Engineer: The target is an ABC transporter ATP-binding protein, and the site mixes exposed hydrophobic side chains with charged ones. How does a nanobody cover the greasy surface without burying a charge that has no partner?

Target sequence: MLAIEDLHLRRGAGADAYEVELPALRLRAGEVVAVVGDSGCGKSTLLEGVGLLLTPQRLGSYRLGDCASVGQWALRGDDRALAGLRARQLGFVLQSGGLLPYLSAFENLVLPRRLAGLALRDAHLDYAIEALNLGGLLHKMPAALSIGERQRVACVRAMAHGPQLLLADEPTSALDPDNARRLFGLFLELARRREMACLVVSHDRALVREFGLPELAARLGPRKSVFTLAGAAP

Starting nanobody, numbered sequentially rather than by an antibody scheme: QVQLVESGGGLVQPGGSLRLSCAASGFTLSDDFNTWVRQAPGKGPEWIAVIDFEGKIRRTDSTKGRFTISRDNAKNTLYLQMTSLKPEDTALYYCAKIDILLPFRVYRGPGTQVTVSS

The two are predicted to dock like this:
């Protein structure tokens, strides 16, 4: 379970600063919420804040599972503790895939397991590899993969170590619509199967609505966005 | 504060050798992947060699074994030994790290220029 209260983020300085506020967010295990809004409304900034990659200007509380100390670490800038939490309990999908070019597809997707000190393979990882049809790709270097293939590897990598929370930033935006729909559906199914909470940034509201996801939407102000959860809108 | 500062570049004749250094501060090199990258004028960046947190080394095929990465943990310094230099090796060389605990973050230094010409 993820529980965040009163998260305030700031990007830039002076008159050009942009503020992002998240008054409250609660995600149960297996719950998926979409962050929606137009380009430039602070969706990626919000994801970085929730992902503990951006130091908050203010934070009331942050709890992930049984760990209530996260907020204290974030406000103090305890980089070692935050890095440890991210490595064990958060999974990230980047819009660009973010595969390390000097590692094979397999080496990329098991990297979170190496970092966590886990055996490189387990039944859950093998299931995800099969579900996303990666078996024939494992030996290939990222330069030999299509964009869609890289995103599939990145999606499996994000969940490989069994995190409690997945954070995905436009995971399908570079794909054609049919491939985008298929990958989005498989990613969410795999996350739900393992009871991972998931926050997905997407500009594709039609796709978000097709999957019936609750929407965390921005209310815009002068150089500010306040993200609140709208009711599901089918 | 994470900093990476490269040195050891310069003008060298074809066939020559150089040793580049990258002094790291604000983090421990042996905790991360450490990479040498080069960027020639008008080209995109090209990774050259990497050493991981377990000491495993990988090198790009384009240098055909002429460049060797190493790390001195006591000095927190990364090295690139370059031999048999060719004009096509002319580029800005910089070291980079990917924080394996911060998957969105790549840190790099300002680079050191290597120019190979007659």
């Amino acid at each position: 379970m993820l529980a965040i209260e009163d998260l305030h983020l700031r990007r830039g300085a002076g008159a050009d600063a942009y503020e992002v506020e998240l008054p409250a967010l609660r995600l149960r295990a297996g719950e998926v919420v979409a962050v929606v809004g137009d380009s430039g409304c602070g969706k990626s900034t919000l994801l970085e804040g929730v992902g503990l990659l951006l130091t908050p200007q203010r934070l009331g509380s942050y709890r992930l599972g049984d760990c209530a100390s996260v907020g204290q670490w974030a406000l103090r800038g305890d980089d070692r503790a935050l890095a440890g939490l991210r490595a064990r309990q958060l999974g990230f999908v980047l819009q660009s895939g973010g595969l390390l070019p000097y590692l094979s597809a397999f080496e990329n997707l098991v990297l979170p397991r190496r970092l966590a000190g886990l055996a490189l393979r387990d039944a859950h990882l093998d299931y995800a590899i099969e579900a996303l049809n990666l078996g024939g790709l494992l030996h290939k270097m990222p330069a030999a993969l299509s964009i869609g293939e890289r995103q599939r590897v990145a999606c499996v990598r994000a969940m490989a170590h069994g995190p409690q929370l997945l954070l995905a930033d436009e995971p399908t935006s570079a794909l054609d619509p049919d491939n985008a729909r298929r990958l989005f559906g498989l990613f969410l199914e795999l996350a739900r199967r393992r009871e991972m909470a998931c926050l997905v940034v997407s500009h594709d509201r039609a796709l978000v609505r097709e999957f019936g996801l609750p929407e965390l939407a921005a209310r815009l102000g002068p150089r500010k966005s306040v993200f609140t959860l709208a009711g599901a809108a089918p | 504060q994470v900093q990476l500062v490269e040195s050891g570049g310069g003008l060298v004749q074809p066939g020559g050798s150089l040793r580049l250094s990258c002094a790291a501060s604000g983090f421990t090199l042996s905790d991360d992947f450490n990479t040498w990258v080069r960027q020639a004028p008008g080209k995109g960046p090209e990774w050259i060699a990497v050493i991981d947190f377990e000491g495993k080394i990988r090198r790009t095929d384009s240098t055909k074994g002429r460049f060797t990465i190493s790390r001195d943990n006591a000095k927190n310094t990364l090295y690139l030994q370059m031999t048999s230099l060719k004009p096509e090796d002319t580029a800005l060389y910089y070291c980079a790290k990917i924080d394996i605990l911060l998957p969105f973050r790549v840190y790099r230094g300002p680079g050191t220029q290597v120019t190979v010409s007659s």

Analyst: The structures are computer models, and every binding effect is predicted from them rather than measured. At the start, binder Phe33, Trp47 and Val50 gather around target Tyr102. In CDR2, Asp52 and Glu54 pair with target Arg114, and Arg58 with target Glu107. CDR3 lays hydrophobic side chains across target Leu53, Phe92, Leu94 and Leu115.

Engineer: What does Leu102Arg do in CDR3?

Analyst: It is predicted to improve binding and becomes the working design. The leucine rests against target Leu53 and Arg86. Arginine still touches Leu53, hydrogen-bonds to its backbone and forms a salt bridge with target Asp79. Binder Pro103 also reaches Leu53, while binder Arg105 loses its hydrogen bond there. The gains apparently outweigh having a positive charge near Arg86.

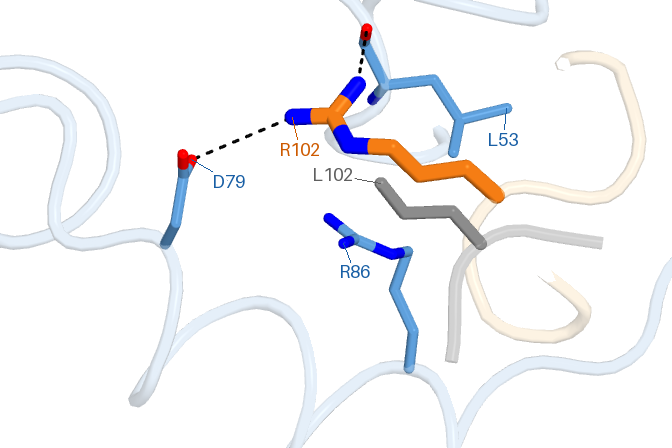
Leu102Arg beside target Leu53, Asp79 and Arg86, with the old side chain gray, the new one orange and target residues blue. Dashes in these pictures mark polar contacts in a single prediction; a bond that most other predictions lack is treated as absent in the text.

Engineer: And Thr35Trp in CDR1?

Analyst: Predicted affinity decreases sharply, so threonine stays. It only grazes target Tyr102, whereas tryptophan presses against target Leu100 and Tyr102. However, binder Phe33 and Arg58 lose target Leu103, and binder Phe53 loses target Leu111. The large ring may wedge its neighbors away from the surface.

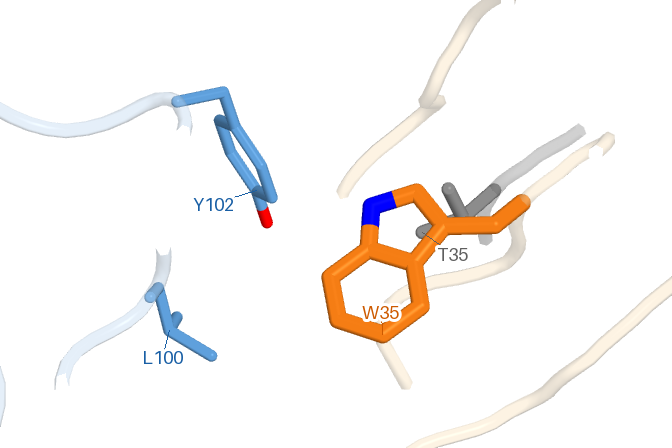
Thr35Trp with target Leu100 and Tyr102.

Engineer: What about Leu101Phe, Arg102Glu and Pro103Ile together?

Analyst: That design is predicted to bind more weakly and is set aside. Phenylalanine trades target Ala83 for Leu115 and loses a backbone hydrogen bond to target Arg86. Glutamate pairs with Arg86 but gives up the bonds to target Asp79 and the Leu53 backbone. Isoleucine keeps target Phe92 and Leu94 but loses Leu53. The new charge pair seems insufficient to cover these losses.

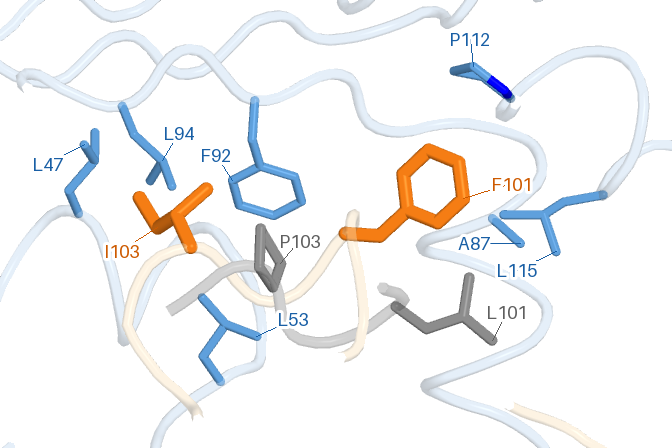
Leu101Phe and Pro103Ile among target Leu53, Ala87, Phe92, Leu94 and Leu115.

Engineer: How do Glu54Tyr, Arg58Tyr and Phe104Val fare?

Analyst: They are predicted to destabilize the complex greatly, and the working design stands. No reliable binding arrangement emerges, so the new contacts are unknown. The old residues supply salt bridges to target Arg114 and Glu107 and a ring against target Leu94, plausibly too much to remove at once.

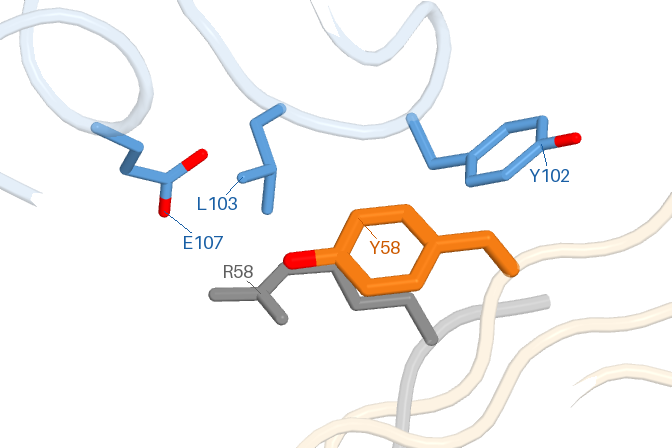
Arg58Tyr with target Tyr102, Leu103 and Glu107.

Engineer: Suppose the mutations are Asp52Asn, Glu54Asp and Phe104Trp.

Analyst: The nanobody is predicted to bind much more weakly, so none is kept. Binder Asp54 still pairs with target Arg114, but neutral Asn52 loses its salt bridge and finds no lasting partner. Tryptophan keeps target Leu94 and adds Arg157. Elsewhere, a hydrogen bond to the target Tyr102 backbone appears, while the one to target Leu53 and some hydrophobic packing disappear. The lost charge at binder position 52 is a reasonable suspect, though it is not isolated.

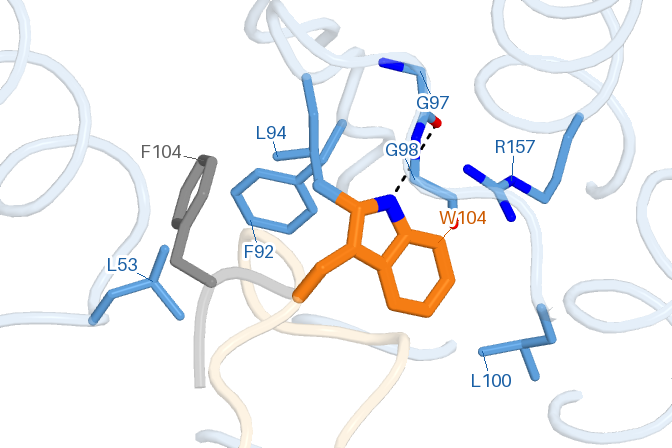
Phe104Trp near target Phe92, Leu94, Leu100 and Arg157.

Engineer: What happens with Arg58Lys and Leu101Arg?

Analyst: Predicted affinity increases, and both join Leu102Arg in the working design. Lysine preserves the salt bridge to target Glu107, hydrogen-bonds to the target Tyr102 backbone and avoids the old arginine's close approach to target Arg114. Binder Arg101 keeps target Ala83 and the backbone bond to Arg86, while exchanging target Ala87 for Leu115. Reduced repulsion may help, as may packing by arginine's long hydrocarbon stem.

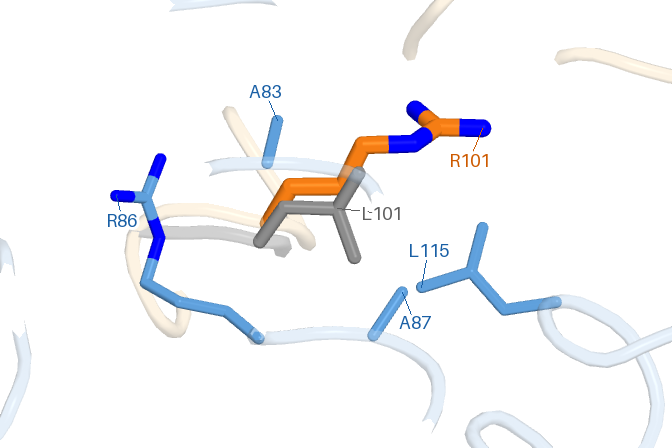
Leu101Arg with target Ala83, Arg86, Ala87 and Leu115.

Engineer: And Val50Tyr, Asp52Tyr and Phe104Asp?

Analyst: They are predicted to impair binding severely and are dropped. In the working design, valine touches target Tyr102, aspartate pairs with target Arg114, and phenylalanine lies against target Leu94, Leu111 and Arg157. The variant cannot be placed with confidence, so crowding by the tyrosines and the cost of burying a carboxylate among leucines are only possibilities.

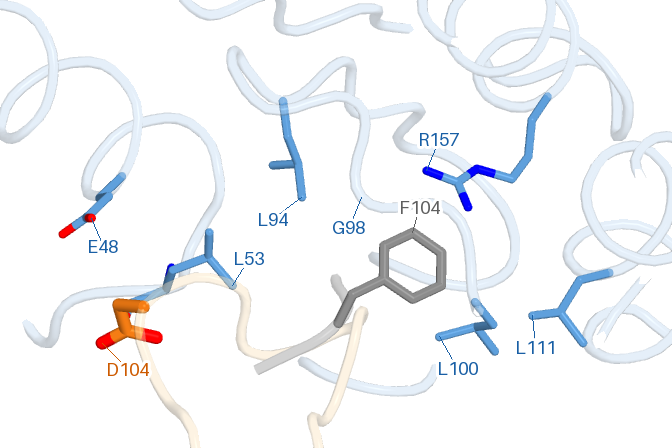
Phe104Asp, laid onto the earlier design's pose, near target Leu94, Leu111 and Arg157.

Engineer: What follows from Arg101Lys with Arg102Gln?

Analyst: Predicted affinity decreases, so both arginines remain. Lysine retains target Ala83 and the backbone bond to Arg86, but touches target Ala87 instead of Leu115. Glutamine still meets target Leu53, without the backbone hydrogen bond or the salt bridge to target Asp79. Binder Lys58 also loses target Leu103. Arginine's reach and bonding capacity may matter at either mutated position.

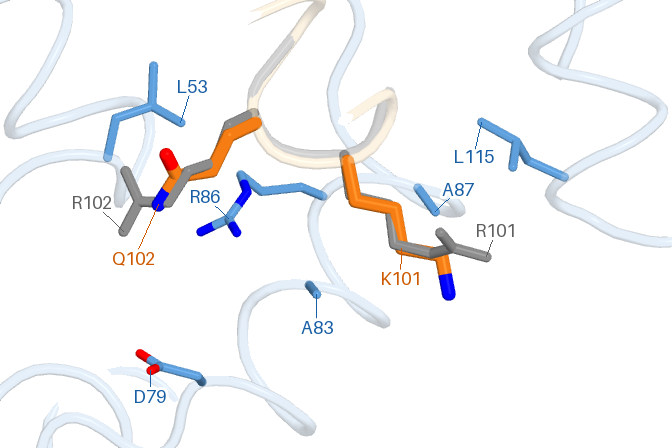
Arg101Lys and Arg102Gln with target Leu53, Asp79, Ala83, Arg86, Ala87 and Leu115.

Engineer: How about Asp52Arg, Glu54Asp and Arg101Lys?

Analyst: This combination is predicted to destabilize the complex substantially and is discarded. Both salt bridges to target Arg114 vanish. Binder Arg52 pairs with target Glu107 but brings a like charge close to Arg114, and the shorter binder Asp54 makes no steady contact. Lysine again loses target Leu115. Some packing is gained elsewhere and some lost, but disrupting the acidic pair is the likeliest cost.

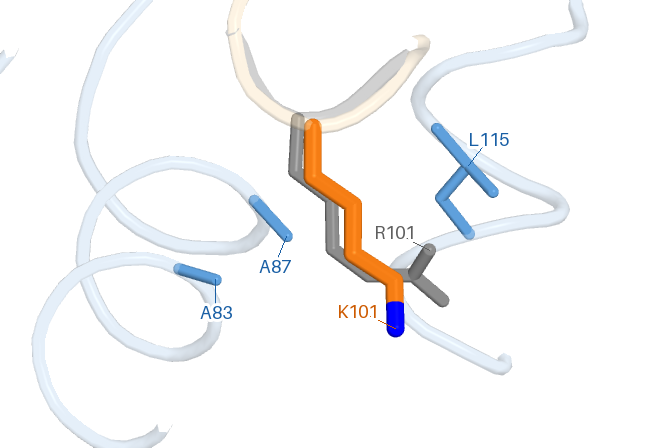
Arg101Lys beside target Ala83, Ala87 and Leu115.

Engineer: What do Ile100Leu, Pro103Ala and Phe104Tyr do?

Analyst: They are predicted to stabilize the complex, and all three enter the working design. Leucine keeps target Leu115 and adds Leu111, which binder residues 53 and 104 no longer touch. Alanine covers target Leu53 and Phe92 just as proline does. Tyrosine keeps a ring against target Leu94 and Arg157 and adds a hydrogen bond to Arg157. Its hydroxyl seems suited to this polar edge of a hydrophobic patch, although the credit cannot be divided.

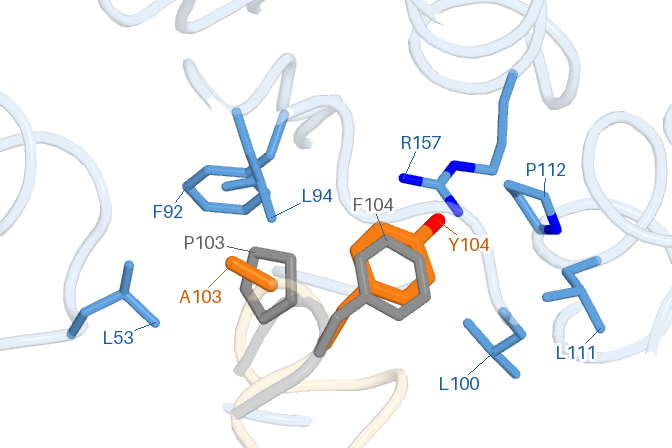
Phe104Tyr and Pro103Ala with target Leu53, Phe92, Leu94 and Arg157.

Engineer: And Asp52Tyr with Ile98Met?

Analyst: The pair is predicted to impair binding and is not carried forward. Methionine keeps isoleucine's contact with target Leu100 and adds target Gly98. Tyrosine settles on target Leu103 in place of the salt bridge to target Arg114, which binder Phe53 also leaves. The added packing appears a poor substitute for holding that arginine.

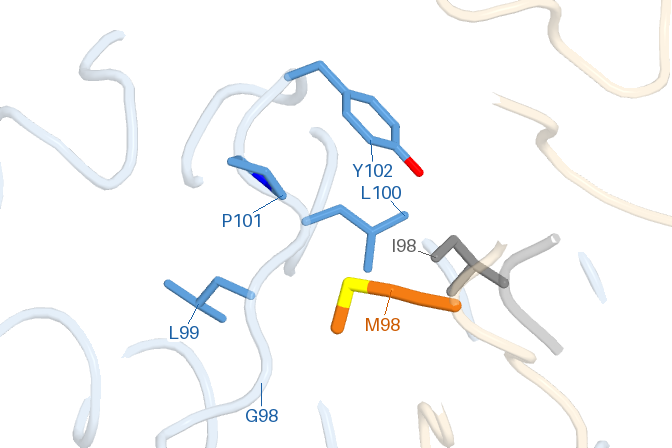
Ile98Met beside the target loop from Gly98 to Tyr102.

Engineer: What is the effect of Asp52Trp and Arg102Ile?

Analyst: Predicted affinity decreases steeply, leaving the working design unchanged. Tryptophan lies against target Leu103 and Arg114 but cannot form aspartate's salt bridge, and binder Phe53 again loses Arg114. Isoleucine touches target Leu53 without bonding to its backbone. Both mutations replace a polar interaction with packing alone, which probably contributes.

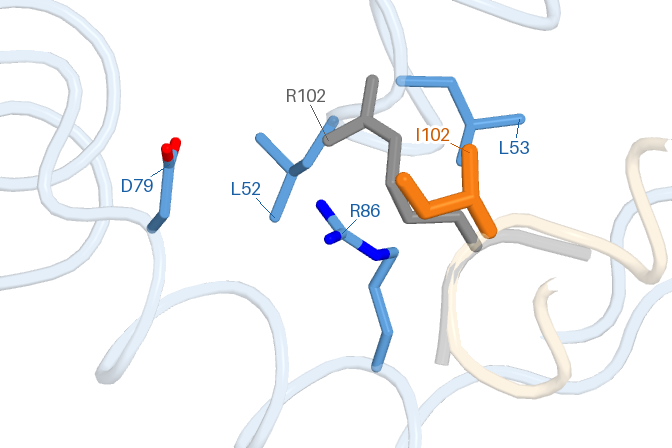
Arg102Ile with target Leu52, Leu53, Asp79 and Arg86.

Engineer: Consider Lys58Arg, Arg101Tyr and Ala103Gly.

Analyst: Predicted affinity is about the same, so the working design stays. Arginine preserves lysine's bonds to target Tyr102 and Glu107 and adds Leu103. Tyrosine keeps the contacts of binder Arg101 and adds target Ala87, while glycine only skims the surface alanine covers. Binder Arg102 loses target Leu53, binder Tyr104 shifts from target Leu94 to Phe92, and binder Arg105 pairs with target Glu48. Gains and losses may simply cancel.

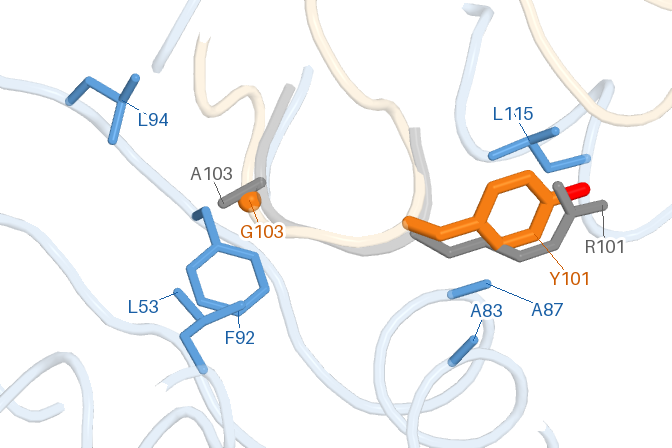
Arg101Tyr and Ala103Gly among target Leu53, Ala83, Ala87, Phe92, Leu94 and Leu115.

Engineer: How does Phe33Trp with Tyr104Arg compare?

Analyst: It is predicted to bind more weakly, and neither mutation is kept. Tryptophan retains target Tyr102, Leu103 and Leu111 but loses target Leu100. Arginine bonds to the target Phe92 backbone, yet abandons target Leu94 and replaces the hydrogen bond to target Arg157 with a nearby like charge. Both repulsion and lost packing could be responsible.

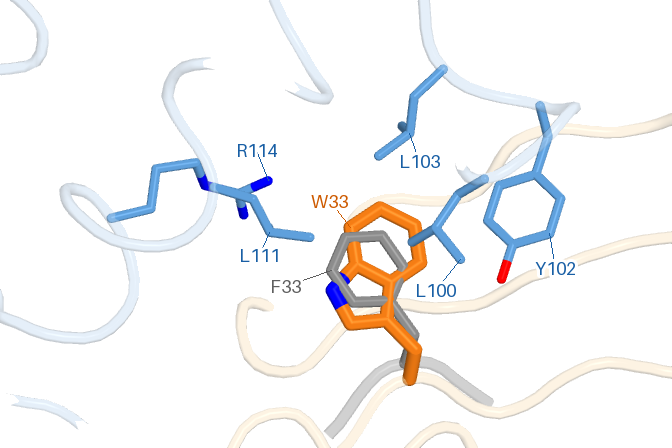
Phe33Trp with target Leu100, Tyr102, Leu103 and Leu111.

Engineer: What about Arg101Leu, Arg102Leu and Tyr104Phe?

Analyst: Restoring these starting residues is predicted to impair binding greatly, so they are rejected. They still touch target Ala83, Leu53 and Leu94, respectively, but the hydrogen bonds to target Arg86, Leu53 and Arg157 all disappear. This suggests that CDR3 benefits from polar anchors as well as hydrophobic cover.

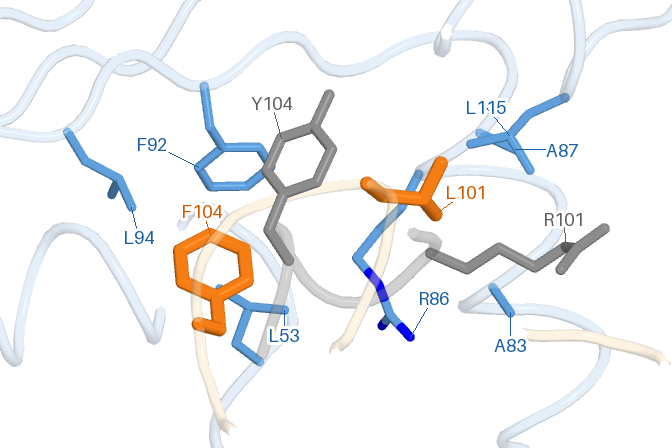
Arg101Leu and Tyr104Phe with target Ala83, Arg86, Ala87, Phe92 and Leu94.

Engineer: Which design comes out best overall?

Analyst: The one carrying Arg58Lys, Ile100Leu, Leu101Arg, Leu102Arg, Pro103Ala and Phe104Tyr. It is predicted to bind much more tightly than the start, and its interface is modelled with confidence.

Its sequence: QVQLVESGGGLVQPGGSLRLSCAASGFTLSDDFNTWVRQAPGKGPEWIAVIDFEGKIKRTDSTKGRFTISRDNAKNTLYLQMTSLKPEDTALYYCAKIDLRRAYRVYRGPGTQVTVSS

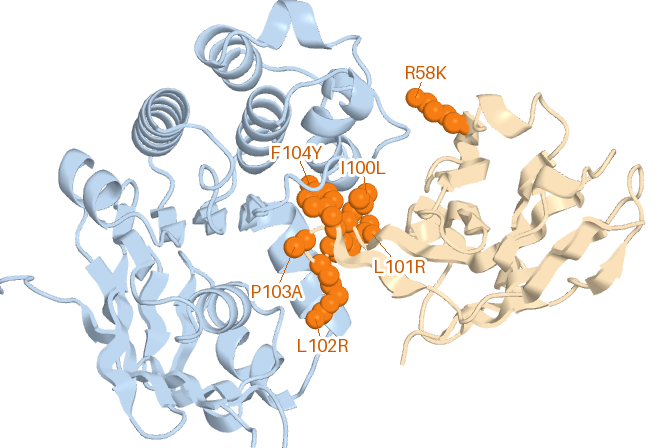
The whole final complex, with the target pale blue, the binder pale orange and side chains that differ from the start as orange spheres.

Engineer: So what does this target want from a binder?

Analyst: The predictions favor hydrophobic packing bordered by matched polar groups. Binder Phe33, Trp47, Val50 and Ile98 cover the target loop around Tyr102, with a small threonine at binder position 35. In CDR2, acidic Asp52 and Glu54 hold target Arg114, Phe53 rests against it, and a positive residue at 58 meets target Glu107.

In CDR3, they favor leucine at 100 against target Leu111 and Leu115, a long side chain at 101 spanning target Ala83 and Leu115, alanine at 103 against target Phe92, and tyrosine at 104 bonding to target Arg157. Arginine at binder position 102 is the only gain shown in isolation. It bonds to the target Leu53 backbone, though its early salt bridge is absent from the final model.

The predictions argue against tryptophan at binder position 35. With less certainty, since the mutations come in groups, they also disfavor removing the acid at 52, putting a charge at 104, or stripping CDR3 of its hydrogen bonds.